# Designing a minibinder against an AN1-type domain protein

The target is an AN1-type domain-containing protein from a Dehalococcoidia bacterium, possibly a single domain of it.

Target sequence: MALGCEAARALVFRCGRPAVGICRYCGRPFCGAHAARSPNGDWVCHHRPCQVRAAIRETVLLVRMRANPQNQSGLCGAPGCAVHLPGGRCGLCGQEFCPAHLNARPMVVPAGAREDGARKARLYFCDDCVSLVDRYRLLTLPETV

Its site combines an arginine-rich helix (R48 to R64), a neighboring loop (R24 to C26) and a hydrophobic surface around V108, P110, L138 and L139. The binder has 72 residues.

Starting design: MSREERALERFGKSVLRMRGVDVDEVSVSVRRAFDGDLEATFVDEDGDVVAEFIEFPDLPIGFFFERLRRRR

The two are predicted to dock like this:
Amino acid sequence: MALGCEAARALVFRCGRPAVGICRYCGRPFCGAHAARSPNGDWVCHHRPCQVRAAIRETVLLVRMRANPQNQSGLCGAPGCAVHLPGGRCGLCGQEFCPAHLNARPMVVPAGAREDGARKARLYFCDDCVSLVDRYRLLTLPETV
Amino acid sequence: MSREERALERFGKSVLRMRGVDVDEVSVSVRRAFDGDLEATFVDEDGDVVAEFIEFPDLPIGFFFERLRRRR
């Protein structure tokens, strides 16, 4: 029996077309109208959480590939930067950058392994990762309602 | 429910309280997603998703918060 596309706007409606792949992030089957193949070969469905996960992973992989040779040579991970490490680590991709290539953002992070809840922190992100943080509002303090 | 799942639930509730949400009026479910991520979904009385929180095990820090707008 072929798998049916599980695309929905609400919990009560399903697309039902024959699935062409399984979304890497949610594990549900989707047809070609409700999922696309990413550059790294994964199927990713159209649902926003899965699209955000895909964007994060793809950007982090790209930044790591660019920054790693420079970090291995003792330099800031920004393209063409010749500033020597140590610097700070990007809070998303984990590579090292000089202060000129780190961008501060107020964040809400887990309080710790043994603590309940959340705490506020100031984290730093490289230029590419800070764009993701801003675009998708990752780990940011909520606005006053 | 595992220790990690309880921690994500408490984290999500704390964030929702910071945003002014009455967490007593939402229900939560926590599950491990297909790719191994933990997901906490908060749903209001009408069945609408208010927020999703996702922990990414392969990143240094990785909670995602999405606030859904009212449908009306």
């Amino acid at each position: 029996m072929a798998l049916g596309c599980e695309a929905a706007r609400a919990l009560v409606f399903r697309c039902g077309r024959p699935a062409v792949g399984i979304c890497r992030y949610c594990g549900r089957p989707f047809c070609g109208a409700h999922a696309a193949r990413s550059p790294n070969g994964d199927w990713v469905c159209h649902h926003r959480p899965c699209q955000v996960r895909a964007a994060i992973r793809e950007t982090v992989l790209l930044v790591r590939m660019r920054a790693n040779p420079q970090n291995q040579s003792g330099l800031c991970g920004a393209p063409g930067c010749a500033v020597h490490l140590p610097g700070g680590r990007c809070g998303l991709c984990g590579q090292e950058f000089c202060p000129a290539h780190l961008n501060a953002r107020p964040m809400v992070v887990p309080a710790g392994a043994r603590e309940d809840g959340a705490r506020k922190a100031r984290l730093y992100f490289c230029d590419d990762c800070v764009s993701l943080v801003d675009r998708y509002r990752l780990l940011t303090l909520p606005e006053t309602v | 429910m595992s220790r990690e799942e309880r921690a994500l639930e408490r984290f999500g509730k704390s964030v929702l309280r910071m945003r002014g949400v009455d967490v007593d009026e939402v229900s939560v479910s926590v599950r491990r997603a297909f790719d191994g991520d933990l997901e906490a979904t908060f749903v209001d009385e009408d069945g609408d998703v208010v927020a999703e929180f996702i922990e990414f095990p392969d990143l240094p820090i990785g909670f995602f918060f999405e606030r859904l707008r009212r449908r009306r």

All structures and binding outcomes here are computed predictions, not measurements. Edits are always to the binder, and each variant is compared with the baseline, the best design up to that point.

## 1. I61→Y

I61, in the binder's fourth strand, rests against target L123. Tyrosine here leaves predicted binding about the same, so the baseline stands. The ring meets target G91 instead, which suggests room for a larger side chain.

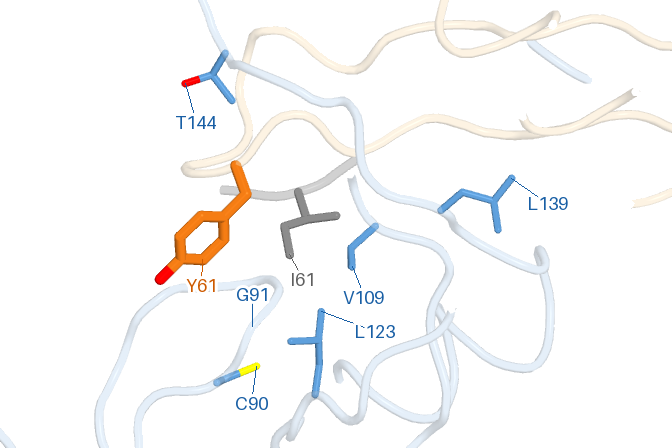
I61→Y near target G91 and L123, with the old side chain gray, the new one orange and target residues blue. Each close-up shows one of several predicted models, with close polar atoms joined by dashes; a bond that most other predictions lack is treated as absent in the text.

## 2. F11→L and A33→V

F11, in the first helix, lies across target V108, V109, P110, G117 and A118, while A33, in the first strand, grazes target Y25 and R53. The pair is predicted to impair binding and is dropped. The model cannot place this variant reliably. Leucine may cover the hydrophobic patch less well, or valine may crowd its surroundings.

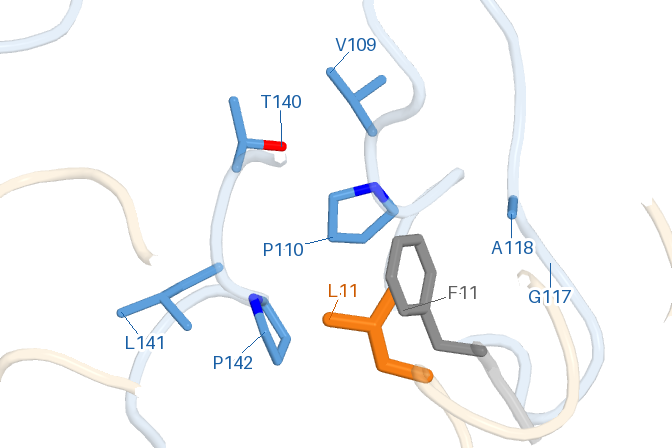
F11→L beside target V109, P110, G117 and A118.

## 3. E66→S

E66, in the fourth strand, leans on target R48 and forms a salt bridge with it. Computed binding holds level, and the baseline stays. S66 makes a backbone hydrogen bond to R48, so the charge pair appears dispensable.

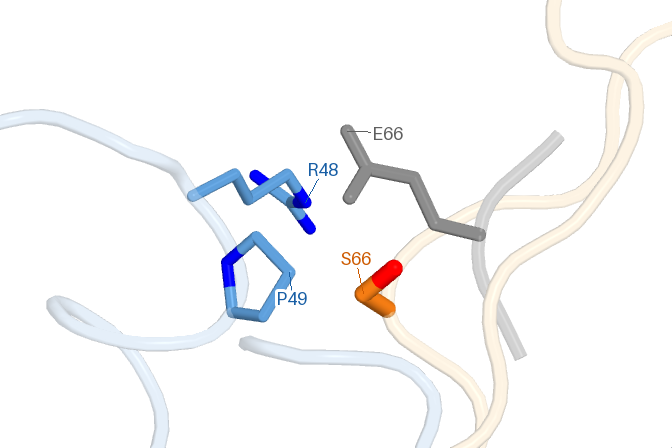
E66→S beside target R48 and P49.

## 4. R19→K

R19, in the first helix, touches target P142. The model sees little difference with lysine, which is not kept. K19 has no lasting target contact, suggesting that the P142 contact contributes little.

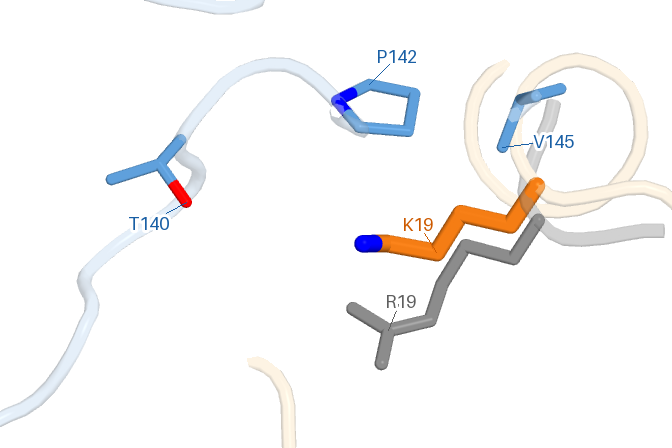
R19→K near target T140, P142 and V145.

## 5. R10→N

R10, also in the first helix, only brushes target G117. Predicted binding is essentially unchanged, as is the baseline. N10 brushes target D116 instead, and the position is probably too peripheral to matter much.

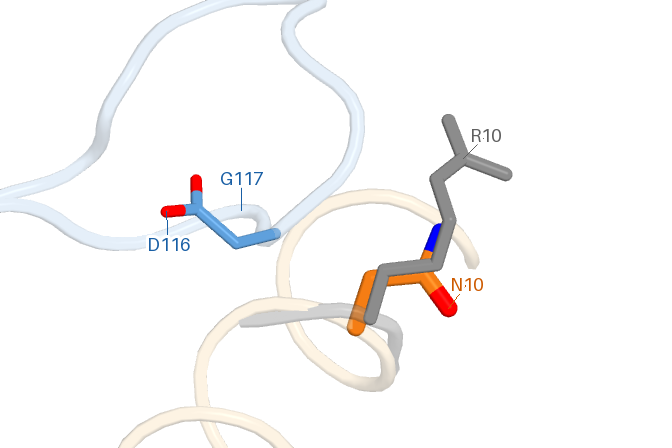
R10→N near target D116 and G117.

## 6. R19→I and I61→L

Binder R19 contacts target P142, and binder I61 contacts target L123. Changing both brings no clear predicted gain or loss, and neither edit is kept. I19 and L61 retain the same partners, consistent with the tolerance already seen at each position.

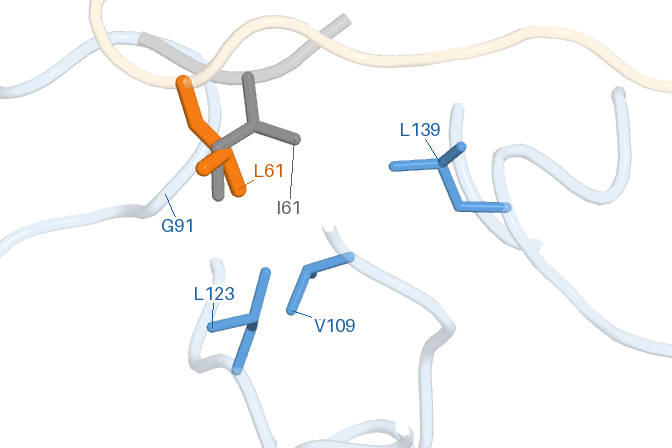
I61→L near target V109, L123 and L139.

## 7. F11→W and F63→M

F11 covers the target patch around V108 and P110, and F63, in the fourth strand, sits against target P110 and L139. This variant is less likely to bind, by the model, and is set aside. Its placement is uncertain. Tryptophan may be too bulky, or flexible methionine a poor substitute for a ring. Both larger and smaller replacements of F11 have now fared worse, though each came with another edit.

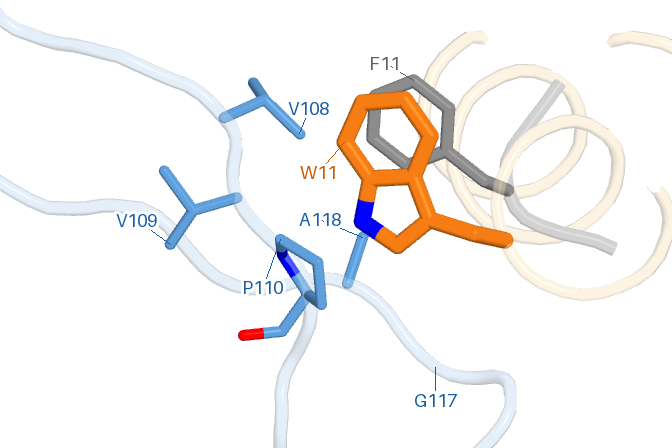
F11→W beside target V108, V109, P110 and A118.

## 8. F56→I and F64→D

Binder loop residue F56 lies on target R53 and I56, while F64, in the fourth strand, meets target V52 and L138. Computed binding goes down, and the baseline stands. No dependable binding geometry emerges. Putting a charge against hydrophobic residues is a plausible cost, as is removing the ring at 56, but the two cannot be separated.

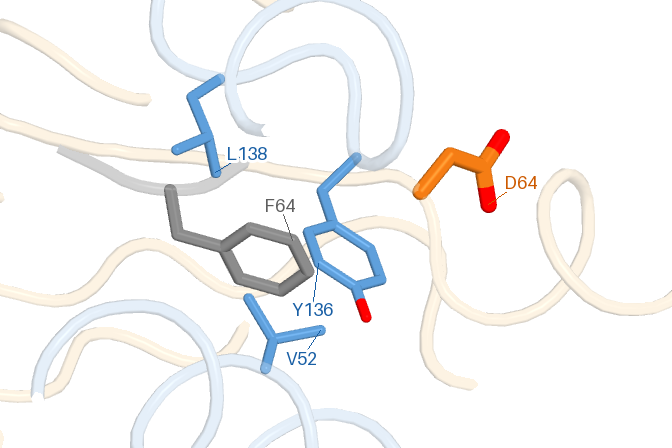
F64→D near target V52, Y136 and L138, with the variant laid onto the earlier design's pose.

## 9. G62→I and F63→L

In the fourth strand, G62 has no consistent target contact, and F63 touches target P110 and L139. Together the edits are predicted to improve binding, and both enter the baseline.

The binder shifts on the target. L63 settles against target V52, I56 and L138, while I62 lightly touches L138 and L139. Binder F64 leaves V52 and L138, and binder F56 and F65 gain contact with target R57 and P49, respectively. Isoleucine suits a strand better than glycine, and leucine may fit the new position better than a ring, but neither edit is tested alone.

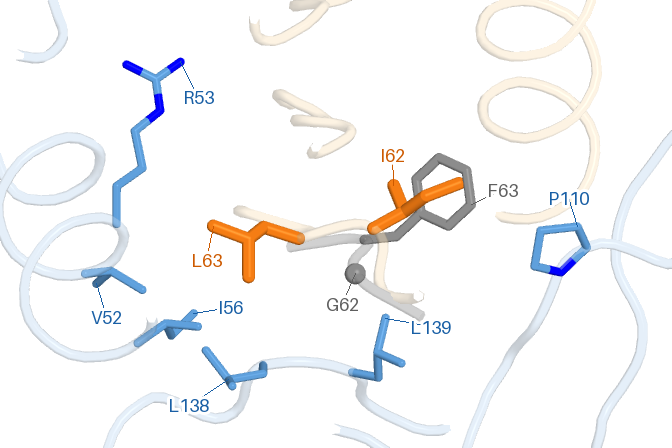
G62→I and F63→L among target V52, I56, P110, L138 and L139.

## 10. P60→W

P60, in the loop before the fourth strand, now skims target G91 and L92. Tryptophan causes a large predicted loss and is discarded. The model finds no convincing way to seat the binder. The loop may need proline's rigidity, or there may be no room for so large a ring.

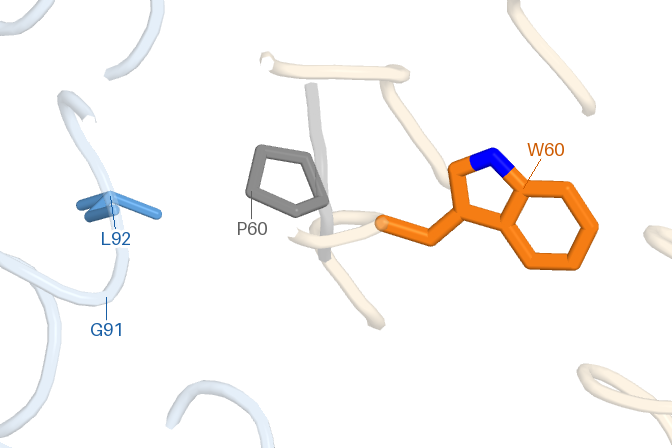
P60→W beside target G91 and L92.

## 11. D35→N

Binder loop residue D35 rests on target Y25 and forms a salt bridge with target R57. Computed binding goes up sharply, and N35 joins the baseline.

The salt bridge is gone, but asparagine nestles against target R24 and Y25 and hydrogen-bonds to target R53. A neutral amide is generally easier to bury than a carboxylate, which may let it fit more closely here despite the positive surroundings.

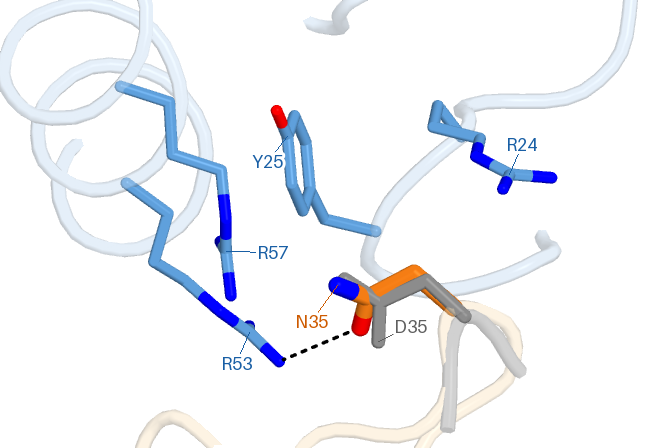
D35→N among target R24, Y25, R53 and R57.

## 12. D37→E and I54→W

D37, in the second strand, lies against target R53 and forms salt bridges with R53 and R57. I54, in the third strand, also contacts R53. The combination is predicted to impair binding severely and is not kept.

E37 pairs only with R53, and W54 touches target P49 as well as R53. Binder N35 loses its fit against R24 and Y25 and its hydrogen bond to R53, bonding to the R24 backbone instead. Either larger side chain could be disturbing the arrangement around R53.

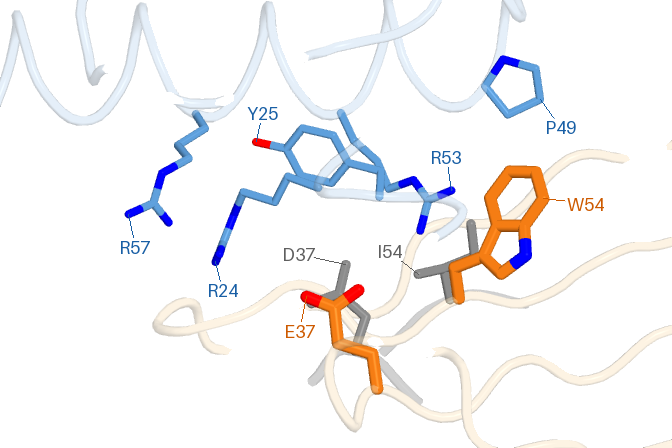
D37→E and I54→W near target R24, Y25, P49, R53 and R57.

## 13. F56→Y

Binder F56 now spans target R53, I56 and R57. With tyrosine, the design is much less likely to bind, by the model, so phenylalanine stays.

Y56 keeps only R53. Binder N35 again loses its baseline contacts, this time bonding to the backbone of target Y25. The added hydroxyl probably fits poorly against the target helix, with effects that reach the neighboring binder loop.

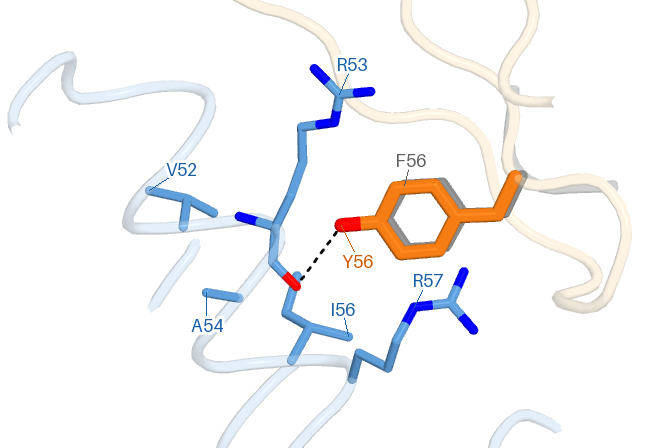
F56→Y against target R53, I56 and R57.

## 14. D37→P

Binder D37 bridges target R53 and R57. Replacing it with proline gives a steep predicted loss, and the baseline stands.

P37 makes only faint contact with R53, both salt bridges vanish, and binder N35 loses its hold on target R24, Y25 and R53. Proline removes the charge and may distort the strand. Together with the glutamate variant, this suggests that aspartate's reach matters as well as its charge.

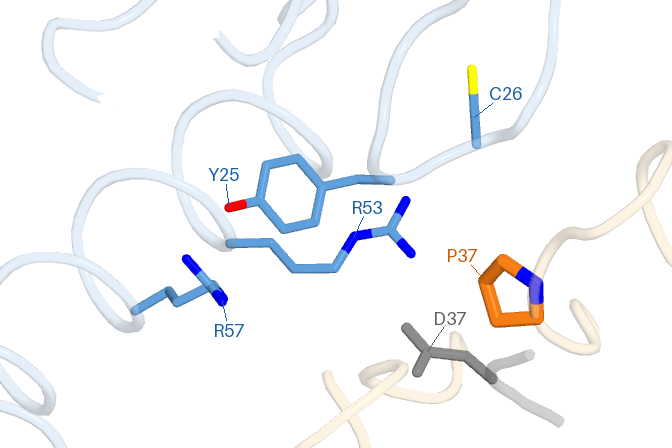
D37→P near target Y25, R53 and R57.

## 15. P57→N

Binder loop residue P57 makes only glancing contact with target R57. Asparagine yields a predicted gain and becomes part of the baseline.

N57 touches the arginine just as lightly, so its own contacts do not explain the result. Neighboring binder D58, however, now lies against target R57. A more flexible loop may allow that closer approach.

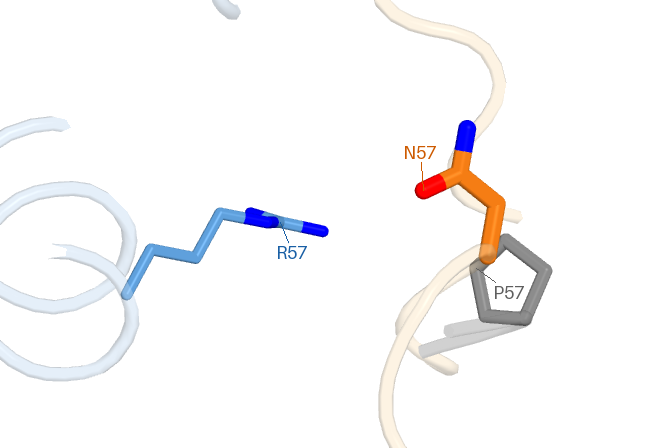
P57→N beside target R57.

## 16. F64→Y

Since the binder shifted, F64 only grazes target L139. Predicted binding stays about level with tyrosine, and the edit is not kept. Y64 makes fuller contact with L139, but this apparently marginal position gains little from it.

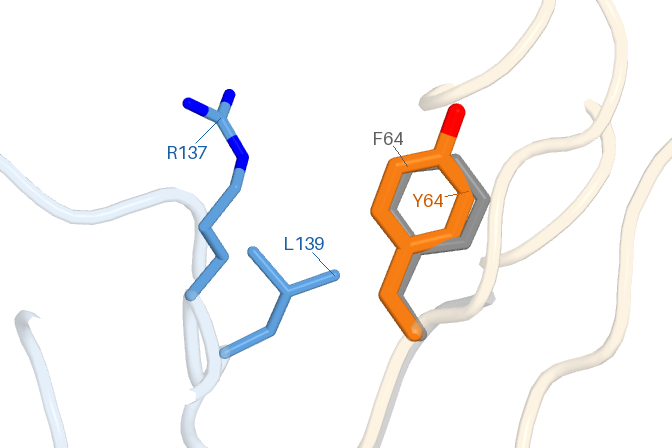
F64→Y near target R137 and L139.

## The best design

The best design is variant 15, carrying D35→N, P57→N, G62→I and F63→L. It is predicted to bind far better than the start, and its interface is modelled with confidence.

Final sequence: MSREERALERFGKSVLRMRGVDVDEVSVSVRRAFNGDLEATFVDEDGDVVAEFIEFNDLPIILFFERLRRRR

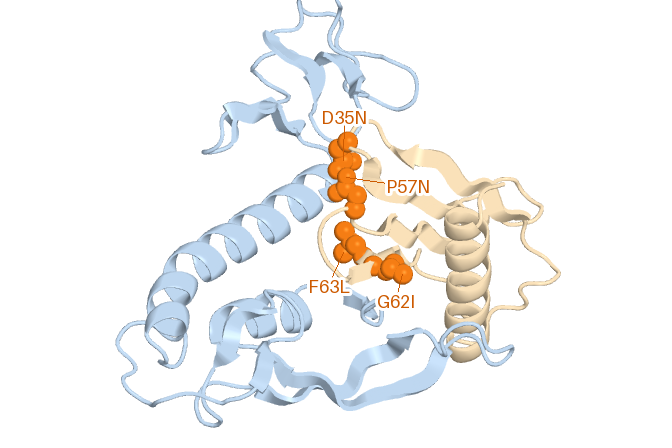
The final complex, with the target pale blue, the binder pale orange and the side chains that differ from the start as orange spheres.

## What the target wants

Around target R53 and R57, the predictions favor a precise mix of side chains. Binder D37 bridges both arginines, supported by E39 at R53 and D58 at R57. Neutral N35 fits against target R24 and Y25, with F34 alongside, and hydrogen-bonds to R53. F56 lays an unsubstituted ring against the target helix, and asparagine is preferred to proline at binder position 57.

Elsewhere, they favor hydrophobic contact. Binder F11 covers target V108 to P110, A118 and L139, and is best retained, although it was never changed alone. Aliphatic I62 and L63, favored as a pair, meet target L139 and V52, respectively, and I62 also forms a backbone hydrogen bond with L139. Binder F65 covers target P49 and V52.

Binder positions 10, 19, 61 and 66 tolerate the edits tried in the starting design, and position 64 accepts tyrosine in the final one. The predictions argue against tyrosine at 56, tryptophan at 60, proline at 37, and E37 combined with W54. Above all, they favor preserving the fit of N35, which is disrupted in every variant that adds a predicted loss after its introduction.